# A minibinder for a clostridial bis(5'-nucleosyl)-tetraphosphatase

The target is a symmetrical bis(5'-nucleosyl)-tetraphosphatase from Clostridia, or possibly one domain of it. Its binding site is largely helical, with nonpolar side chains set among charged ones.

Target sequence: MGVEHYAHSLRVELAARDLAVRYGADVERAALAGLLHDYARDLPEEQLKEMAIANNLISHPVDFLLPVLLHAPVGAYLVSRDLGILDQEILDAIARHTIGNPTMSVMEKVIFLADMIEPGRSFPGADDLRRTAEQDLDKAMLAAFDSALSYVISRGSLIHPVTVEARNNLLQQIGGR

Starting binder, 65 residues: MNYEGMTRYEIMLEVLPRPQREERERPSSGESPIERQRRFARRLLREIAEVFAALDDDDDDDYFF

The two are predicted to dock like this:
């Protein structure tokens, strides 16, 4: 299964590069962030929790109930520690790629979106999301949040409050022009 | 290296280069620092994938991630 996660990372690297060209993010930095976004994906949930606690990466009590989501902030921590990457824009894009953040840079949006639209994704609506991503970054981000939240609801899973806040802030940003 | 009894994280620590491993990489002519970081990162992720493929008796755990 590490091989499939590696293949996914390569596809996200390419998707992030394409989005960075389109929306004016630094292409090489986006490629690096996309390549590394799932660095901690294969860690067991107990290790994710232990590392997140030890390094003050817990942002909400839900993280203890959905520890798989911690691979994003733990991944950013480990990328910095293990690879010496100190670029905060790259680290923030990795840390926030699963749940988003109330305020997101273009780089963070590029990585979040690339993870959802890379060619290996086949969820219902993936092609519609790809088409929106070709036209408007923020409309694609709103559609991505809606798709992620709908999926979580359809599974009967807990909703992370940061994703709701991120989605609502983006909606206000778009509608409050 | 014997990975028996180790968690995936512990295995990653054993296969990951030390923080100074970039010093052992010869820069390619014309390569920028970030291109070098990306080339190094790609090689590292491939090595991690190869290790986990060799240990891949726990496919069911990866099904949900």
């Amino acid at each position: 299964m590490g091989v499939e996660h590696y293949a996914h990372s390569l596809r996200v690297e390419l998707a992030a590069r394409d989005l960075a060209v389109r929306y004016g993010a630094d292409v090489e930095r986006a490629a690096l962030a996309g390549l590394l976004h799932d660095y901690a994906r294969d860690l067991p949930e107990e290790q994710l929790k232990e590392m997140a606690i030890a390094n003050n990466l817990i942002s909400h009590p839900v993280d203890f109930l959905l520890p798989v989501l911690l691979h994003a902030p733990v991944g950013a921590y480990l990328v910095s520690r293990d690879l010496g990457i100190l670029d905060q824009e790259i680290l923030d894009a990795i840390a926030r790629h699963t749940i988003g953040n109330p305020t997101m840079s273009v780089m963070e949006k590029v990585i979040f979106l690339a993870d959802m639209i890379e060619p290996g994704r086949s969820f219902p609506g993936a092609d519609d999301l790809r088409r929106t991503a070709e036209q408007d970054l923020d409309k694609a981000m709103l559609a991505a949040f809606d798709s992620a939240l709908s999926y979580v609801i359809s599974r009967g899973s807990l909703i992370h409050p940061v994703t709701v806040e991120a989605r609502n802030n983006l909606l206000q940003q778009i509608g409050g022009r | 290296m014997n990975y028996e009894g180790m968690t995936r994280y512990e295995i990653m620590l054993e296969v990951l280069p030390r923080p100074q491993r970039e010093e052992r990489e010869r820069p390619s002519s014309g390569e920028s620092p970030i291109e070098r970081q990306r080339r190094f990162a790609r090689r590292l992720l491939r090595e991690i994938a190869e290790v986990f493929a060799a240990l891949d008796d726990d496919d069911d755990d990866d099904y949900f991630f």

All structures and binding effects described here are computed, and none is measured. Each round mutates the parent sequence, the best design so far. Mutated positions belong to the binder, and the residues they touch belong to the target.

## The two helices and the tail

Round 1 changes A to R at position 49 and F to W at position 65. A49, in helix 2, rests on the target's Y6, while F65 ends the tail and has no steady partner. The variant is predicted to bind worse, and the parent stays. No reliable pose emerges, though arginine may be too large beside Y6.

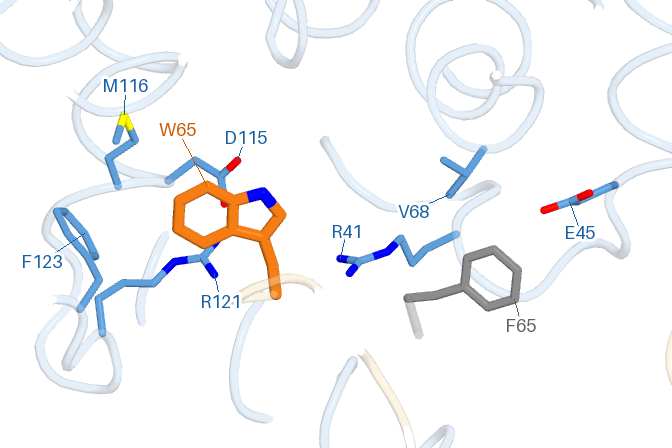
F65W, laid onto the earlier pose near target R41, V68 and F123, with the old side chain gray, the new one orange and target residues blue. Dashes in these pictures mark polar contacts in a single prediction; some don't hold up in repeat predictions, and the text doesn't count them.

Round 2 changes Y to H at position 9, E to R at 22 and D to E at 62. Y9, in helix 1, lies against L43, Q47 and M51, while loop residues E22 and D62 graze L83 and M1, respectively. These mutations leave predicted binding about where it was, so the parent stays. H9 hydrogen-bonds to Q47, R22 bonds to the L83 backbone, and E62 brushes Y151. The polar gains may just offset the lost tyrosine packing.

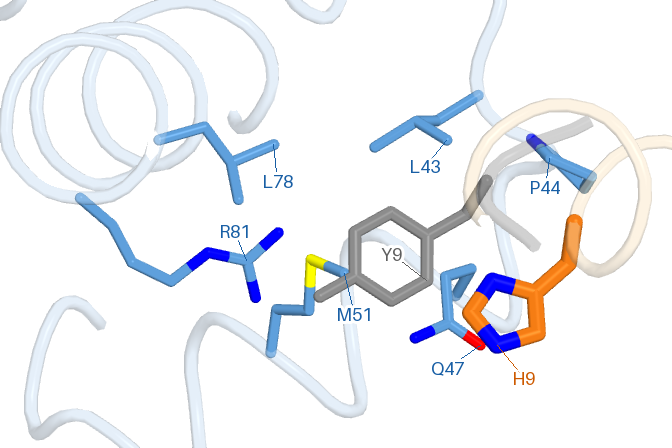
Y9H, with target L43, Q47 and M51.

Round 3 changes R to S at position 46, A to L at 49 and D to I at 59. R46 and A49 both touch Y6, and the tail's D59 has no regular contact. Predicted affinity falls, and the set is dropped. The pose is uncertain, but shrinking one neighbor of Y6 while enlarging the other could spoil the fit.

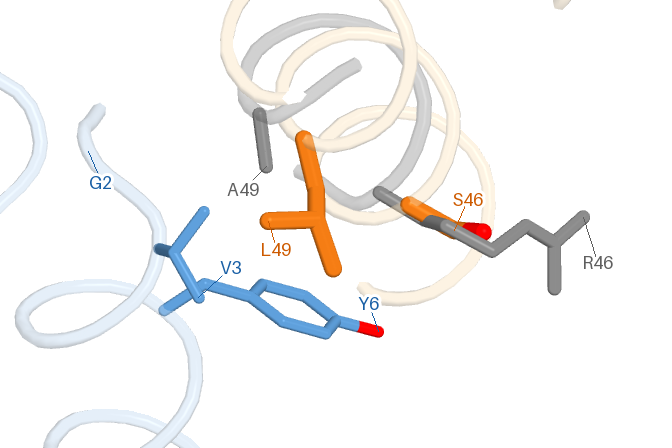
A49L and R46S, with target G2, V3 and Y6.

Round 4 changes R to E at position 8, F to H at 40 and L to F at 45. R8 touches P44, F40 meets L83, and L45 nestles among Y6, L35, L36 and Y39. The variant is expected to come out far behind the parent and is discarded. It cannot be placed with confidence. A rigid ring may fit poorly where leucine sat, though the other mutations could contribute.

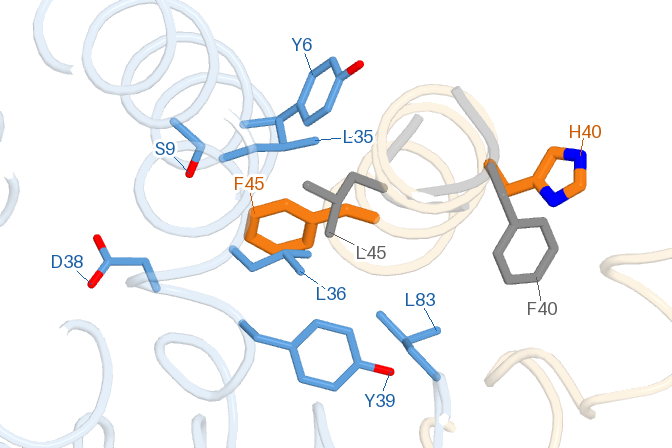
L45F and F40H, with target Y6, L35, L36, Y39 and L83.

Round 5 changes Y to Q at position 9, M to S at 12 and L to Y at 45. Y9 and M12 share the target's L43, and L45 fills the patch around L35 and L36. The set is predicted to make the binder bind worse, so it is not kept. Again no pose is dependable. Reduced packing by helix 1 and crowding at position 45 are both plausible causes.

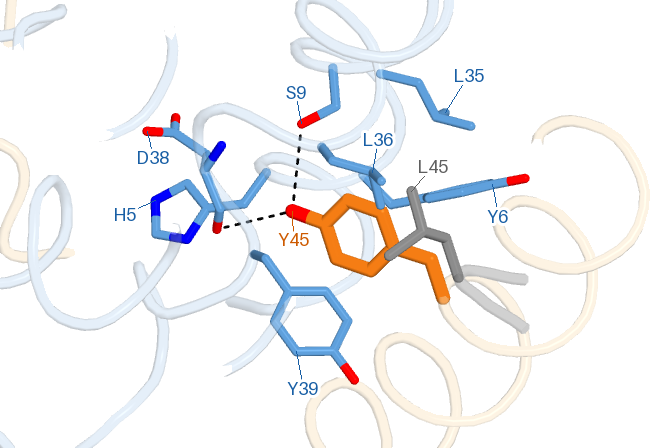
L45Y, with target Y6, L35, L36 and Y39.

Round 6 changes A to L at position 41, I to V at 48 and D to E at 56. A41 sits against L36, while I48 lightly touches Y39 and D56 grazes M1. In the prediction, the variant performs worse than the parent, which stays. Its placement is unresolved, but a leucine at 41 might push helix 2 off the surface.

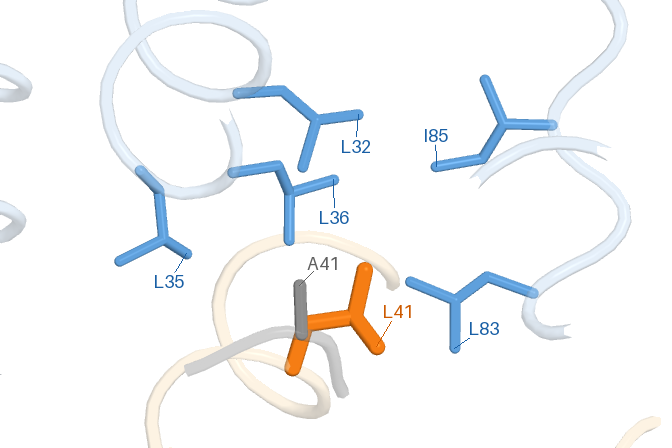
A41L, with target L32, L35 and L36.

Round 7 changes Y to R at position 9 and F to Q at 65. Y9 covers L43, Q47 and M51, and F65 lacks a settled partner. The modelled interface binds better, and the variant becomes the parent. R9 forms a salt bridge with E50. Q65 lies against F123 and Y151 and hydrogen-bonds to S147, while the binder's Y63 and F64 reach S157 and V68, respectively. Anchoring the tail probably helps, although the new salt bridge may matter as much.

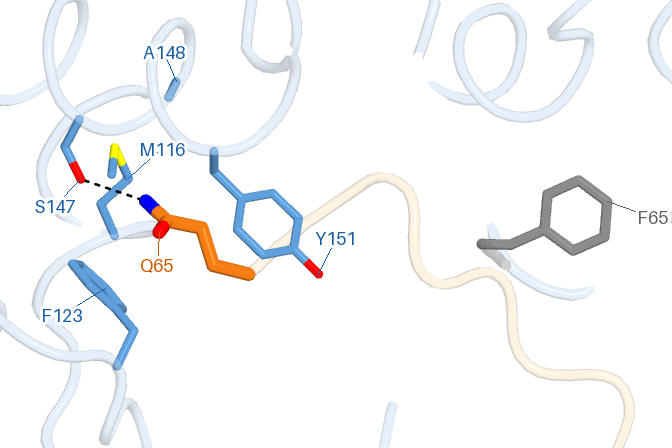
F65Q, with the old binder laid onto the new pose near target F123, S147 and Y151.

## Charged and aromatic contacts

Round 8 changes M to Q at position 12, R to V at 38 and D to S at 61. M12 touches L43. R38 lies on A31 and L32 and pairs with E13 and E28, but is close to the positive R17. D61 touches V68 near the negative E45. The mutations shift predicted binding favorably and are carried forward. V38 keeps the nonpolar contacts, Q12 brushes Y39 and L43, and S61 grazes R41 and V68. Relief of repulsion at 38 and 61 may outweigh the lost salt bridges.

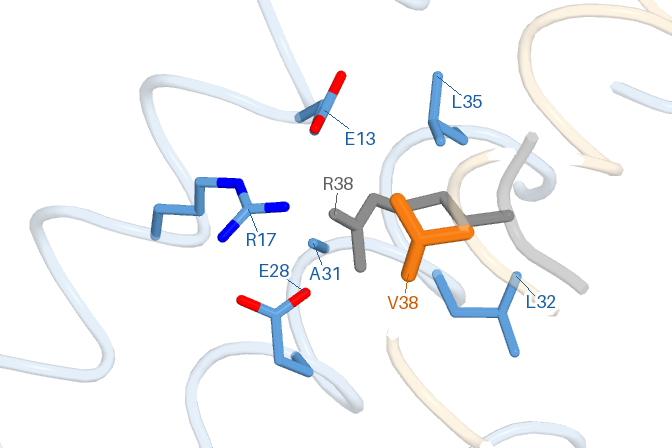
R38V, with target E13, R17, E28, A31 and L32.

Round 9 changes R to K at position 8 and P to A at 17, both in helix 1. R8 now only skims D42, and P17 has no lasting contact. Computed affinity rises, giving a new parent. K8 brushes D42 and L43, and A17 stays clear of the target. Elsewhere, the binder's R9 pairs with D82 and its Q65 bonds to the S147 backbone. Alanine suits a helix better than proline, so the benefit may be indirect.

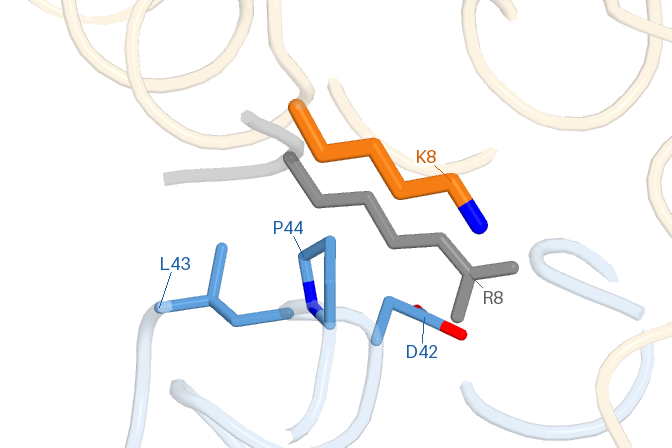
R8K, with target D42, L43 and P44.

Round 10 changes L to H at position 16 and F to L at 52. L16, in helix 1, rests against D82, and F52, in helix 2, against D42. The variant is predicted to fall behind the parent and is set aside. H16 meets Y39 and L43 and makes a backbone hydrogen bond with R81, while L52 touches M1 and D42. The binder's R9 loses M51, L78 and its D82 salt bridge, suggesting that helix 1 shifts at a net cost.

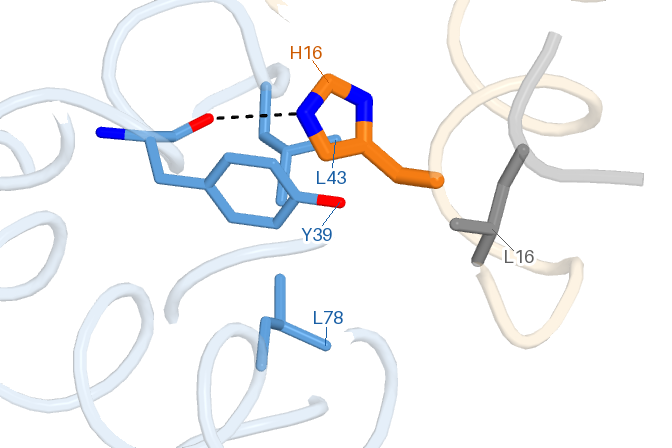
L16H, with the old binder laid onto the new pose near target Y39, L43 and L78.

## Helix 2 and the tail

Round 11 changes Q to Y at position 37 and D to E at 57. Q37 lies against L32, and D57 skims M1. The pair is predicted to make binding far worse, and the parent stays. Y37 adds contact with I85 and a hydrogen bond to the L83 backbone, while E57 has no steady partner. However, the binder's R42 loses L35, L45 loses L36, and Q65 loses its bond to the S147 backbone. The ring may lever helix 2 out of its seat.

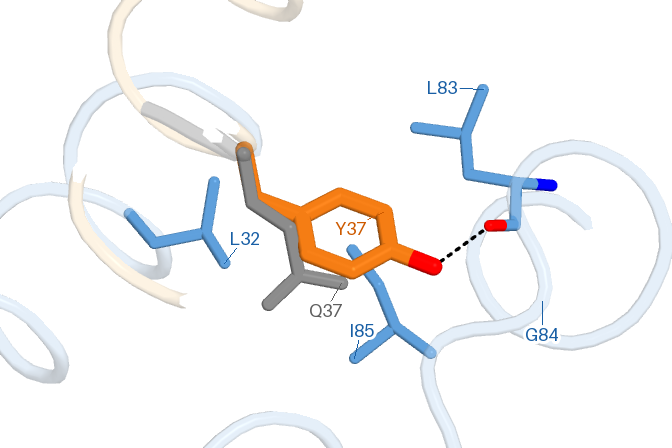
Q37Y, with target L32, L83 and I85.

Round 12 changes Q to L at position 37 and Y to F at 63. Q37 touches L32. Y63 lies among L66, V68, L69, V152 and S157 and hydrogen-bonds to the L158 backbone. The modelled variant performs worse than the parent and is dropped. L37 still touches L32, but F63 moves to R121, F123 and Y151, and neighboring tail contacts disappear. The tyrosine hydroxyl may help locate the tail, though a cost from L37 cannot be excluded.

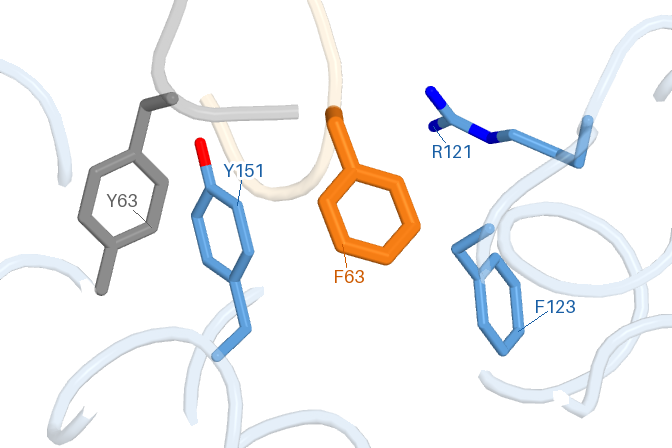
Y63F, with the old binder laid onto the new pose near target R121, F123 and Y151.

Round 13 changes L to Y at position 45, A to V at 49 and S to Y at 61. L45 contacts Y6, L35 and L36, A49 contacts Y6, and S61 contacts V68. The interface is predicted to bind far worse, so the parent stays. Y45 gains S9 and L10 but leaves L36, V49 adds V3 and A7, and Y61 finds no stable partner. Helix 1 also loses its hold on M51, L78 and D82. Extra bulk probably displaces the binder, consistent with every earlier enlargement at 45 or 49.

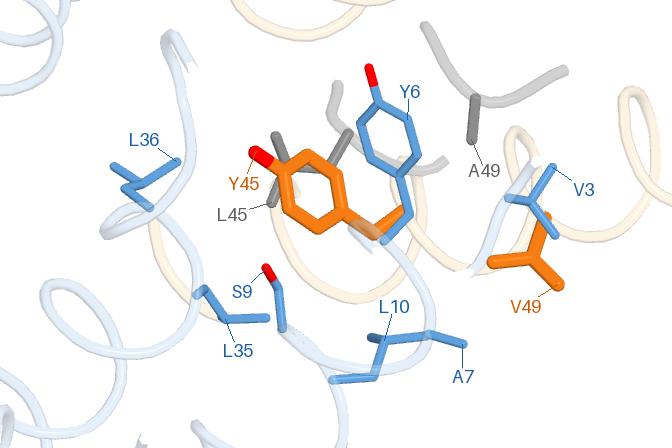
L45Y and A49V, with target V3, Y6, L10, L35 and L36.

Round 14 changes E to N at position 35, L to I at 55 and D to E at 57. E35 touches the like-charged E28, L55 has no regular partner, and D57 grazes M1. Predicted binding stays about where it was, and the parent is retained. N35 touches E28 without the repulsion, I55 and E57 make no steady contact, and the binder's R42 loses L35. Small effects may cancel. Since E57 appears tolerated here, Y37 is the likelier cause of the loss in round 11.

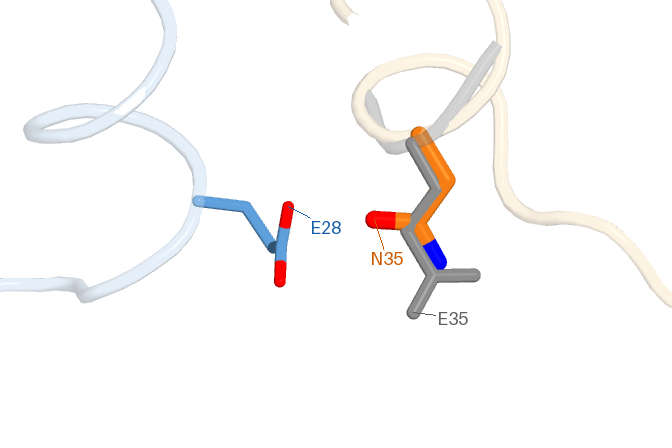
E35N, with target E28.

Round 15 changes E to A at position 14, F to Y at 52 and F to S at 64. E14, in helix 1, has no lasting contact, F52 meets D42, and F64 lies against V68, L69, H71 and T98. Predicted affinity rises, and the variant becomes the parent. Y52 adds G2, the binder's Q12 settles against Y39, and A14 remains out of contact. S64 only brushes Y151, and the binder's D62 loses its bonds to Y151 and R155. With so much tail contact lost, the contacts do not readily explain the gain.

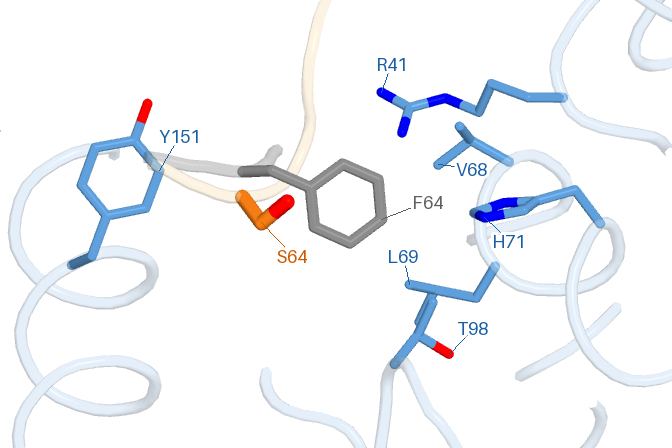
F64S, with target V68, L69, H71, T98 and Y151.

## The whole interface

The best design combines the mutations of rounds 7, 8, 9 and 15. It has a confidently modelled interface and is predicted to bind far better than the starting binder.

Final sequence: MNYEGMTKREIQLAVLARPQREERERPSSGESPIERQVRFARRLLREIAEVYAALDDDDDSDYSQ

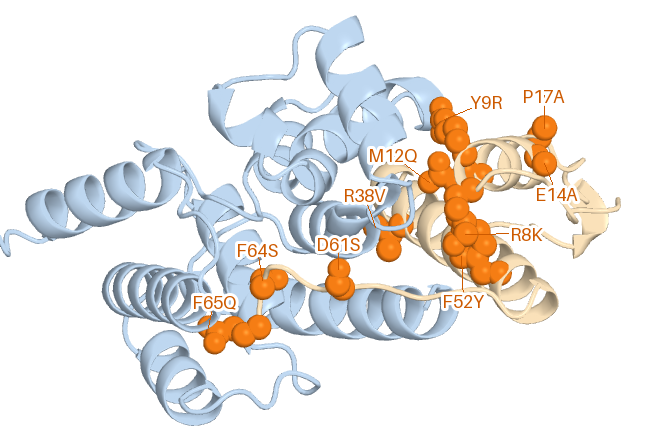
The final complex, with the target pale blue, the binder pale orange and side chains that differ from the start as orange spheres.

Because mutations come in groups, preferences at single positions are inferences. The predictions favor a helix 2 with compact nonpolar side chains: V38 on the target's A31 and L32, A41 on L36, L45 among Y6, L35 and L36, and A49 on Y6. Around them, the binder's I34 and Q37 cover L32, L44 meets L83, R42 pairs with E13, and Y52 lies against G2 and D42.

In helix 1, they favor a long positive side chain at 9 reaching the target's D82, with Q12 bonding to the Y39 backbone and L16 resting on D82. In the tail, they favor side chains that both pack and hydrogen-bond: Y63 at the L158 backbone and Q65 at S147. The binder's D60 and D62 add polar links to H5 and R41.

The predictions argue against enlarging positions 41, 45 or 49, replacing Q37 with tyrosine or leucine, and removing the hydroxyl at 63. New local contacts appear to help little when they pull the rest of the binder out of place.